Side-chain replacements in a minibinder against PhnG

A tyrosine on a strand of the phosphonate C-P lyase system protein PhnG lay against both helices of a 63-residue minibinder, in a site that mixed nonpolar side chains with arginines and lysines. All structures and outcomes described here were computed, and none was measured in a laboratory.

Target sequence: MNLDKRSDLEPGPDAARQRWMAVLARAACPELEAAWETTAERPGHTWLRKPETGMSMIRARTGGNGQPFNLGEVTVTRCALKIADGTMGVAYIKGRAHRHAELAALFDALLQDETRHDEIEGRVIAPLERNGQERKATMQRKAAATRVDFFTMATGRKAK

Starting binder sequence: MRSSRSRRSRRARDRVRRLARIAIRALADDIRDDLDLDAGGGEIEVDENNINSFLSFLLEARQ

Structure prediction before any mutation:
């Protein structure tokens, strides 16, 4: 019974939004640009917060119980916009990626529209998710062949 | 104080906090994949300071 459920996660709008935000963040910007060019009835938008690039500290750990450590700071671009119907779209993207963040926020807003959701999901999100899963599978095969020992160097040298 | 407006503001803030967390989780997963980390060997932690910073960013956007 409780094996299938996390106490703080529920099916519903937050879970769906978490998924499409992850897909949009992992997509290549050219893929989002192409998807945007094929989007019908593109709404106007205004910036609530223009794309802004800053630094975020990234922490990591080995396994679920490992000691956390600072991996480093990465550049992050974040933004918030409102499309014509008042819906807010947001983005939080790795790198100095203003256009990527803009497109991710636009799709985030459109996906919240009940009348557009299924079309955007089928045309944009599902294919991008499939492409991302393919890229991840390819990278994992290459990693197994030429393992990057970053965590091993950081944690396996505990006597440093 | 039991204002319906105050209760709606708290729920909106909680929703925005959850939004910040899921957006940052997406970034963390992207970085994990870029660094080619094994699922069992490493995780990128969703840092509360980053969540709070993005929450503030989003709350300002909603005003």
């Amino acid at each position: 019974m409780n094996l299938d459920k996390r106490s703080d996660l529920e099916p519903g709008p937050d879970a769906a939004r978490q998924r499409w935000m992850a897909v949009l963040a992992r997509a290549a910007c050219p893929e989002l640009e192409a998807a945007w060019e094929t989007t019908a009835e593109r709404p106007g938008h205004t910036w609530l917060r223009k794309p802004e690039t800053g630094m975020s500290m990234i922490r990591a750990r080995t396994g679920g119980n490992g000691q956390p450590f600072n991996l480093g700071e990465v550049t992050v671009t974040r933004c918030a916009l409102k499309i014509a119907d008042g819906t807010m779209g947001v983005a939080y993207i790795k790198g100095r990626a203003h256009r990527h963040a803009e497109l991710a926020a636009l799709f985030d807003a459109l996906l919240q529209d009940e009348t557009r959701h299924d079309e955007i999901e089928g045309r944009v999100i599902a294919p991008l998710e499939r492409n991302g899963q393919e890229r991840k599978a390819t990278m994992q095969r290459k990693a197994a062949a030429t393992r990057v020992d970053f965590f091993t160097m950081a944690t396996g040298r505990k006597a440093k | 104080m039991r204002s319906s407006r105050s209760r709606r503001s708290r729920r909106a803030r909680d929703r925005v906090r959850r939004l910040a967390r899921i957006a940052i989780r997406a970034l963390a997963d992207d970085i994990r994949d870029d660094l080619d980390l094994d699922a069992g060997g490493g995780e990128i932690e969703v840092d509360e300071n980053n969540i709070n910073s993005f929450l503030s960013f989003l709350l300002e956007a909603r005003q």

That tyrosine, the target's Tyr92, touched Ile24 and Leu27 in the binder's first helix and Phe54 in its second. The binder's connecting loop made backbone hydrogen bonds with target Arg59 and Arg61. Each mutant was made from the running best, initially this starting design.

1. Put simply, Phe57Tyr in the second helix made the predicted binding far weaker. The phenylalanine had rested against target Arg49, Glu52, Arg78 and Cys79. Tyrosine added only a hydroxyl, yet the mutant could not be placed reliably on the target, leaving no new contacts to interpret.

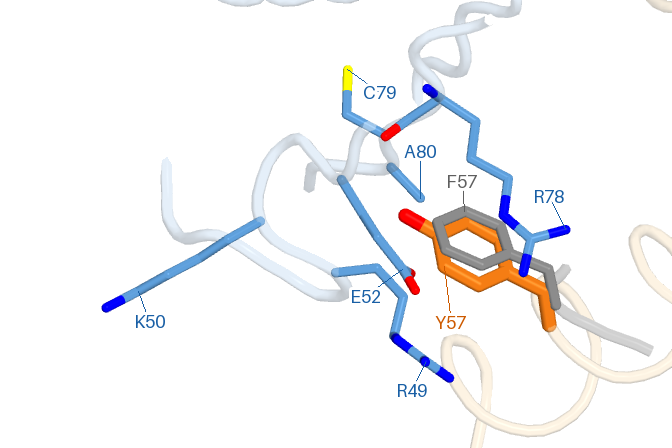
Phe57Tyr is shown with the old side chain gray, the new one orange, and target residues including Arg49, Glu52 and Arg78 blue. In every panel, a dashed line is a polar contact in that particular model; the text counts only contacts that most of the models share.

2. The modelled effect of Gly41Ile on binding was neutral. Both glycine and isoleucine at this loop position only grazed target Arg61 and Thr62. Binder Gly42 gained a backbone hydrogen bond to Arg61 without evident benefit, and the replacement was not kept.

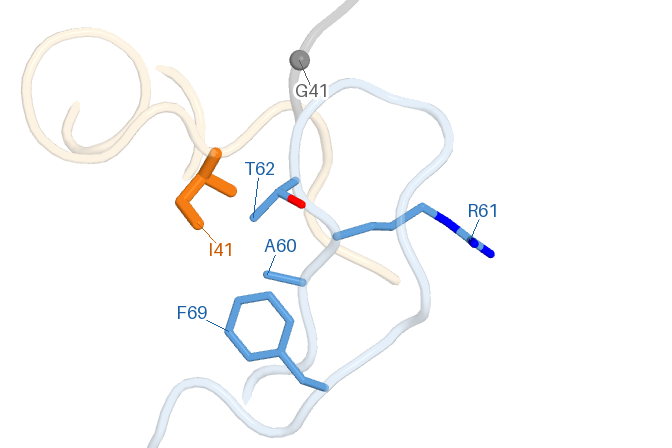
Gly41Ile appears near target Ala60, Arg61, Thr62 and Phe69, with the old binder laid onto the new pose.

3. Predicted binding for the mutant combining Ala23Gln, Asp34Glu and Asn50Met was weaker than for the running best. In the first helix, Gln23 pressed against target Met21, Ala91 and Tyr92, where alanine had made little contact, and Glu34 preserved a salt bridge to target Lys94. In the second, Met50 traded a hydrogen bond for packing. This mutant alone could not apportion the blame.

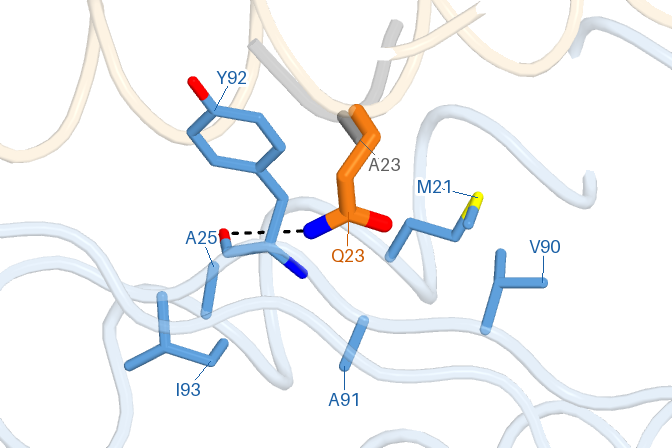
Ala23Gln is shown among target residues including Met21, Ala91 and Tyr92.

4. Leu27Phe made the binder stick more tightly in the prediction, and the mutant became the running best. From the first helix, leucine had touched target Tyr92 and Lys94. Phenylalanine retained both and also reached Ser56, Ile58, Val74 and Val76, so its broad ring probably covered this largely nonpolar patch more fully.

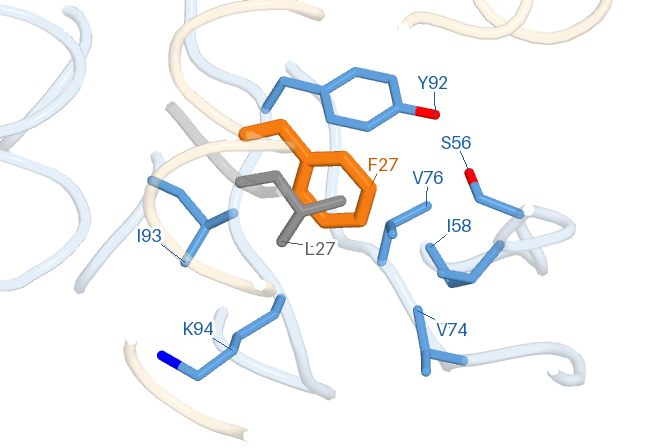
Leu27Phe faces target residues including Ile58, Val76, Tyr92 and Lys94.

5. The computed effect of Phe57His on binding was strongly negative. Histidine hydrogen-bonded to target Arg49 but lost the packing against Glu52, Arg78 and Cys79, and the binder shifted. A smaller, more polar ring apparently could not fill the same space.

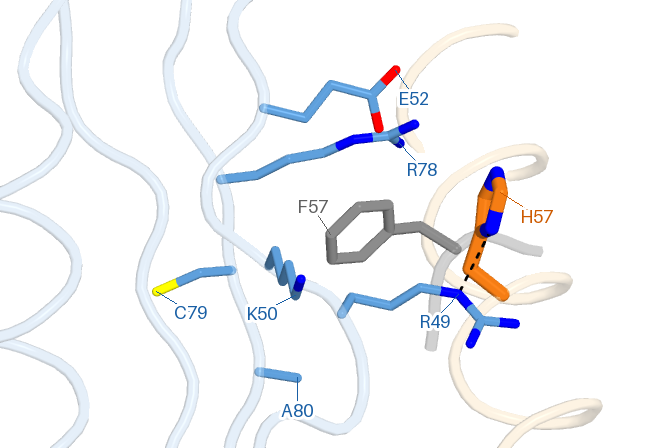
Phe57His is drawn beside target Arg49, Glu52, Arg78 and Cys79.

6. Predicted binding strength for Phe57Glu was far lower than for the running best. Glutamate formed a salt bridge with target Arg49, but the ring's packing disappeared and the binder again moved. The charge pair seemed a poor exchange for that aromatic surface.

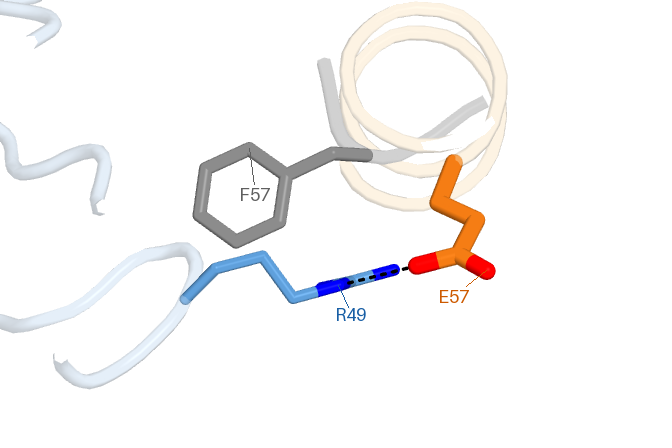
Phe57Glu appears with target Arg49, the old binder overlaid on the new pose.

7. Together, Phe27Met, Glu43Tyr and Ile44Arg left the modelled binding about as before and were not kept. Met27 held much of the ring's patch, including target Ile58 and Tyr92. In the loop, Tyr43 lay along target Arg59 to Arg61, while position 44 left target Ile58 for Arg6. The binder shifted, and gains may have offset losses.

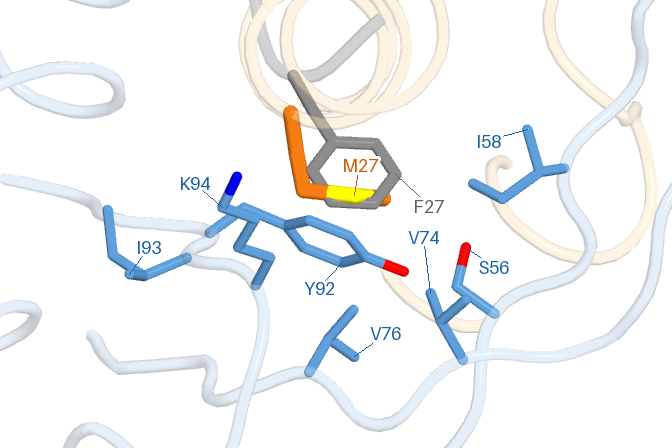
Phe27Met is shown with target residues including Ile58, Val76 and Tyr92.

8. The predicted effect of Leu19Phe on binding was negative. This first-helix position kept target Arg17 and Val90 and added Met88, but other contacts fell away, including binder Ile31 against target Ile58. Accommodating the ring may have disturbed packing farther along the interface.

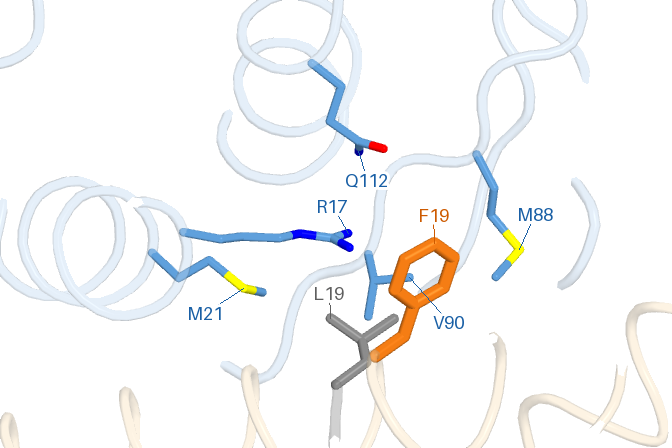
Leu19Phe sits near target Arg17, Met88 and Val90.

9. Computed binding for Glu43Trp fell below that of the running best. Tryptophan preserved the loop's backbone hydrogen bond to target Arg61 and added packing on that residue. However, binder Ile31, Asp34 and Glu45 each lost packing, which perhaps outweighed the local gain.

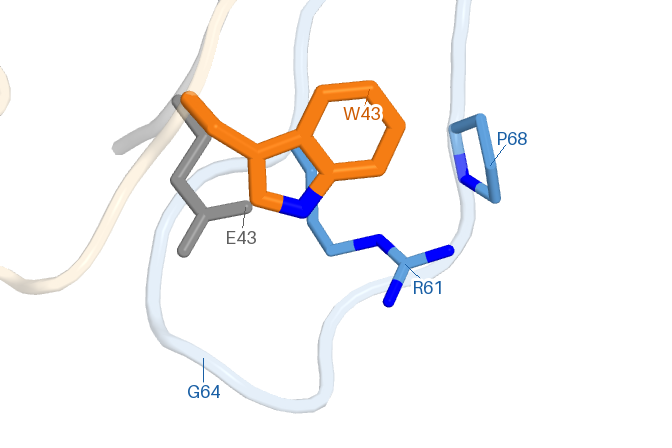
Glu43Trp is drawn with target Arg61, Gly64 and Pro68.

10. Put simply, Asn49Glu tightened the predicted binding, and it was carried forward. Neither side chain at this second-helix position made lasting contact with the target, so contacts did not explain the result. Helix stabilization or distant attraction to the basic site were possibilities only.

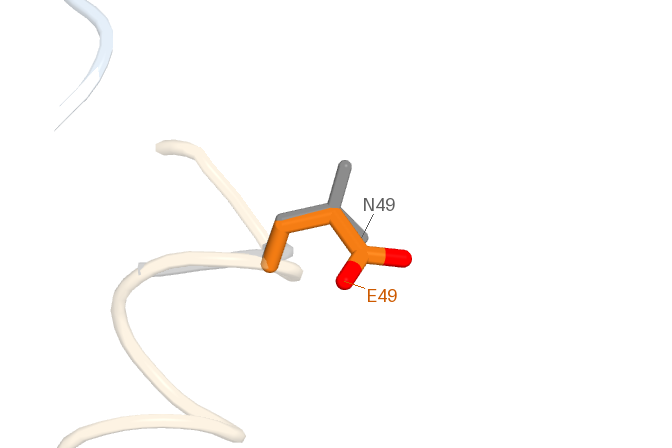
Asn49Glu is shown with no target residue near enough to draw.

11. The joint effect of Arg18Pro, Glu45Asp and Phe57Tyr on modelled binding was strongly negative. Pro18 nearly lost contact with target Asp14 and, lacking a backbone amide hydrogen, may have strained the first helix. Asp45 kept the loop's salt bridge to target Arg61, while Tyr57 hydrogen-bonded to the target backbone but no longer touched Glu52. Given its earlier result alone, the tyrosine could have accounted for the drop.

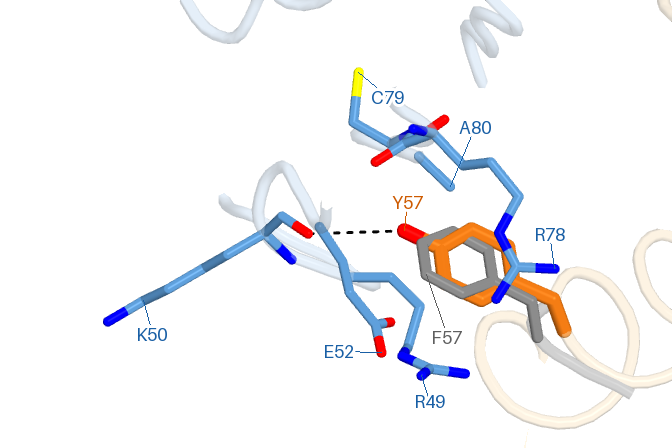
Phe57Tyr appears among target residues including Arg49, Lys50, Arg78 and Cys79.

12. Predicted binding with Asp30Val, Arg32Gln and Asp38Leu, all in the first helix, was stronger than for the running best, and all three were kept. Val30 gave up a salt bridge to target Lys94 and lay against Ala22 and Arg26. Position 32 remained without a stable contact. Leu38 reached target Phe150 and Phe151, whereas aspartate had only brushed Arg147, and neighboring binder Leu37 met target Met139. A longer nonpolar interface plausibly helped, though no replacement could be credited alone.

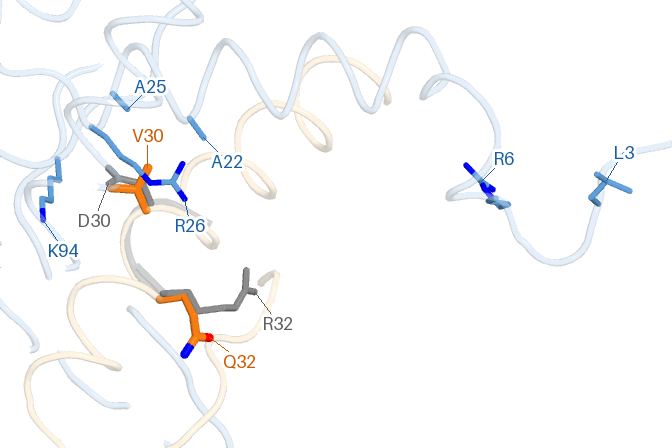
Asp30Val and Arg32Gln are shown with target residues including Ala22, Arg26 and Lys94.

13. Asn50Met alone left the predicted grip much as before and was not retained. Asparagine's hydrogen bond to the backbone of target Met57 gave way to glancing contacts around Ser56 and Ile58, suggesting that the bond contributed little.

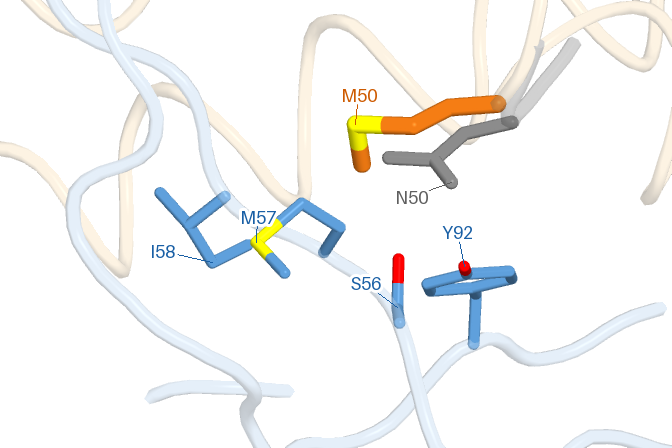
Asn50Met lies beside target Ser56, Met57, Ile58 and Tyr92.

14. The computed effect of Asp34Glu on binding was neutral, so aspartate stayed. Both acids formed a salt bridge with target Lys94, whose flexible side chain presumably accommodated either length. With Asn50Met also neutral, Ala23Gln became the likely liability in the third mutant, although the background had since changed.

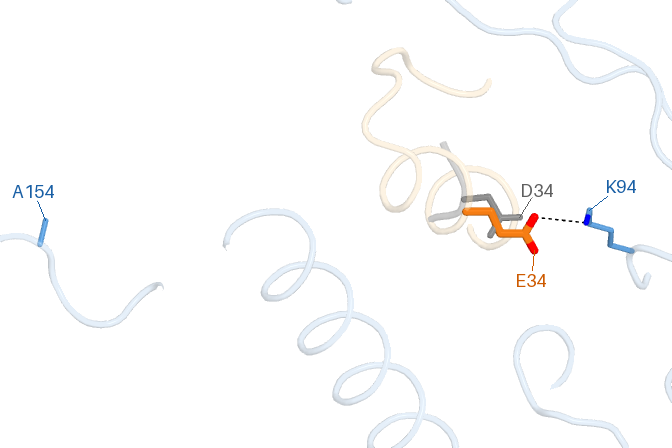
Asp34Glu is drawn with target Lys94 and Ala154.

15. Modelled binding strength for Phe57Asp was far below that of the running best. Aspartate made salt bridges to target Arg49 and Arg78 but surrendered most of the ring's packing, and binder Leu58 lost target Val90. As with glutamate, matching the charge apparently could not replace filling the space.

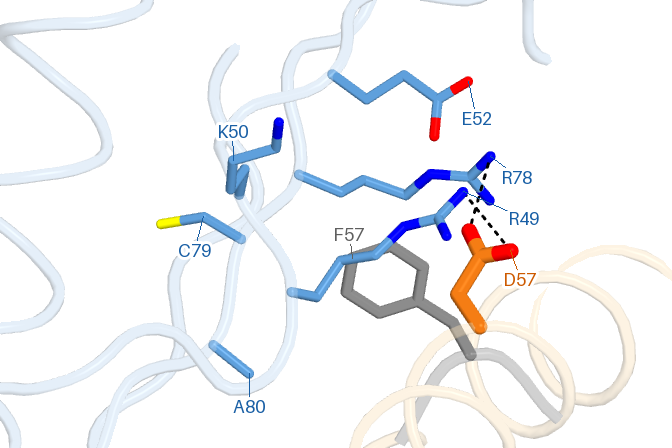
Phe57Asp is shown with target residues including Arg49, Glu52 and Arg78.

16. Ala23Thr made the binder hold less tightly in the prediction. Threonine kept alanine's contact with target Met21 and added Tyr92, while binder Leu58 parted from target Val90. Taken with the glutamine result, this suggested that the first helix had little spare room here.

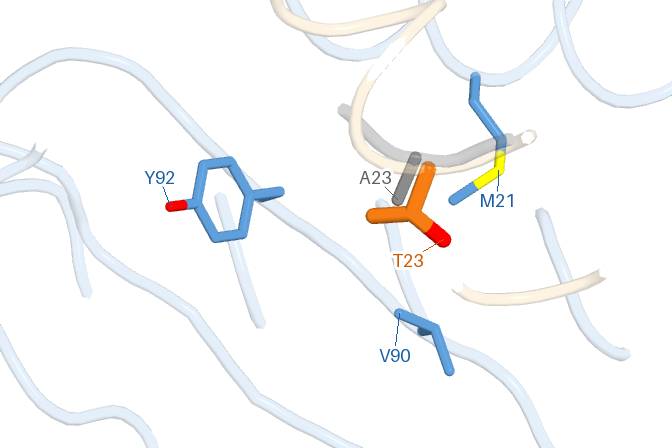
Ala23Thr faces target Met21, Val90 and Tyr92.

17. The predicted effect of Ile22Glu, Phe27Asn and Asp33Gln on binding was strongly negative, and no dependable arrangement of the complex emerged. Ile22 had rested on target Asp14, Arg17 and Gln18, Phe27 had covered the patch around target Tyr92, and Asp33 had paired with target Arg26 and Lys136. Any of these changes along the first helix could have mattered.

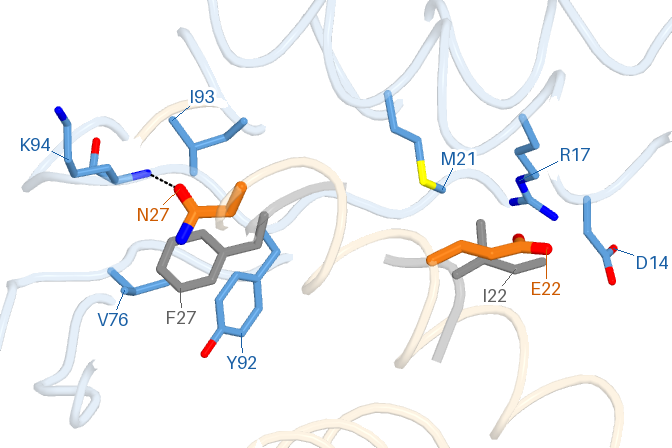
Phe27Asn and Ile22Glu appear with target residues including Asp14, Arg17, Val76 and Tyr92.

18. Computed binding for Ala26Tyr was weaker than for the running best. This first-helix alanine had nestled against target Gln18, Met21 and Ala22. Tyrosine left Gln18 and extended to Ala25 and Tyr92, while binder Ile22, Ala23 and Asp29 each lost contact with part of the facing target helix. Its bulk probably pushed the helices apart.

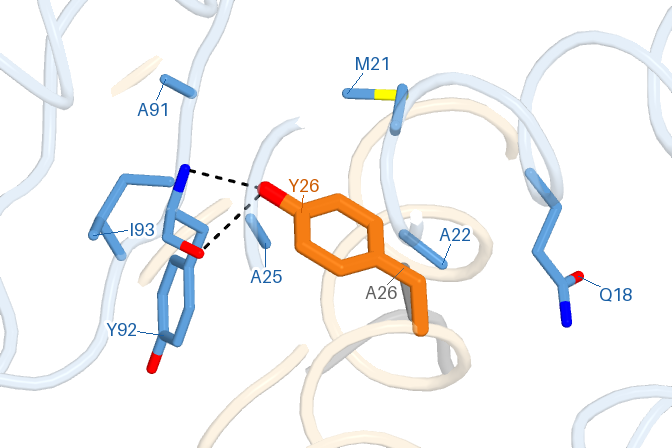
Ala26Tyr is drawn among target residues including Met21, Ala22, Ala25 and Tyr92.

19. Put simply, Asp29Glu left the predicted binding about unchanged, and it was not adopted. This first-helix position kept its hydrogen bond to target Gln18 and gained a salt bridge to Arg26. Binder Asp36 meanwhile lost its bridge to target Lys136, possibly cancelling the gain.

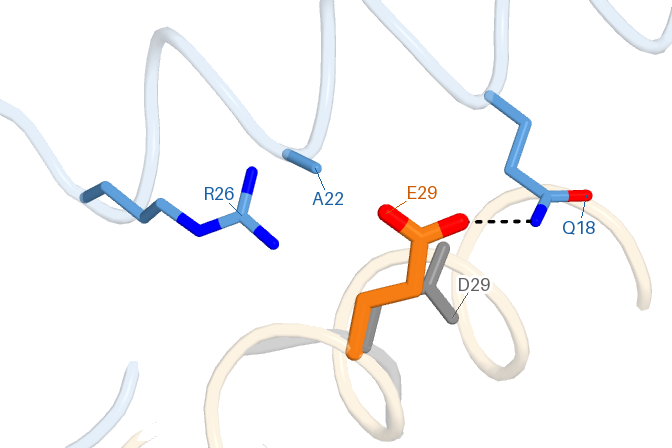
Asp29Glu sits near target Gln18, Ala22 and Arg26.

The best design overall was the twelfth mutant, carrying Leu27Phe, Asp30Val, Arg32Gln, Asp38Leu and Asn49Glu. It was predicted to bind far better than the start, with a confidently modelled interface.

Final binder sequence: MRSSRSRRSRRARDRVRRLARIAIRAFADVIQDDLDLLAGGGEIEVDEENINSFLSFLLEARQ

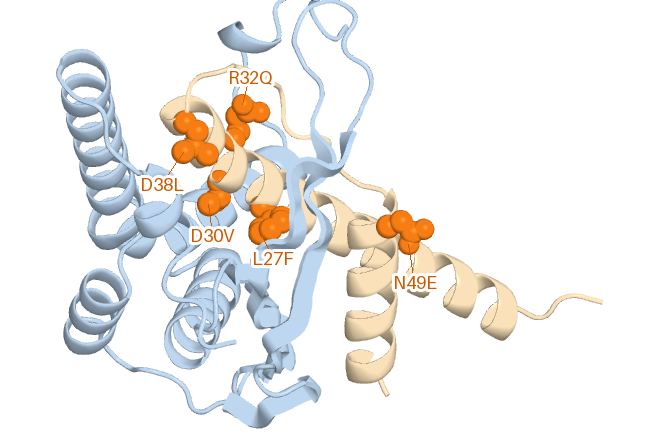
The final complex is shown with the target pale blue, the binder pale orange, and side chains differing from the start as orange spheres.

Against this target, the predictions favored two phenylalanine anchors on the binder: Phe27 over target Ile58, Val76, Tyr92 and Lys94, and Phe57 against target Arg49 and Arg78. Methionine at 27 was tolerated in one combination, but tyrosine, histidine and both acids at 57 were very costly. The predictions also favored small alanines at binder positions 23 and 26 facing target Met21, glutamate at 49, and Val30, Gln32 and Leu38 as a set, with the leucine reaching target Phe150 and Phe151. Binder acids at 33, 34, 36, 45 and 60 met the site's basic residues, while the loop paired with the target through its backbone. The changes to avoid were polar substitutes for Phe57 and added bulk at binder positions 19, 23 and 26, or tryptophan at 43, where new local contacts came with losses elsewhere.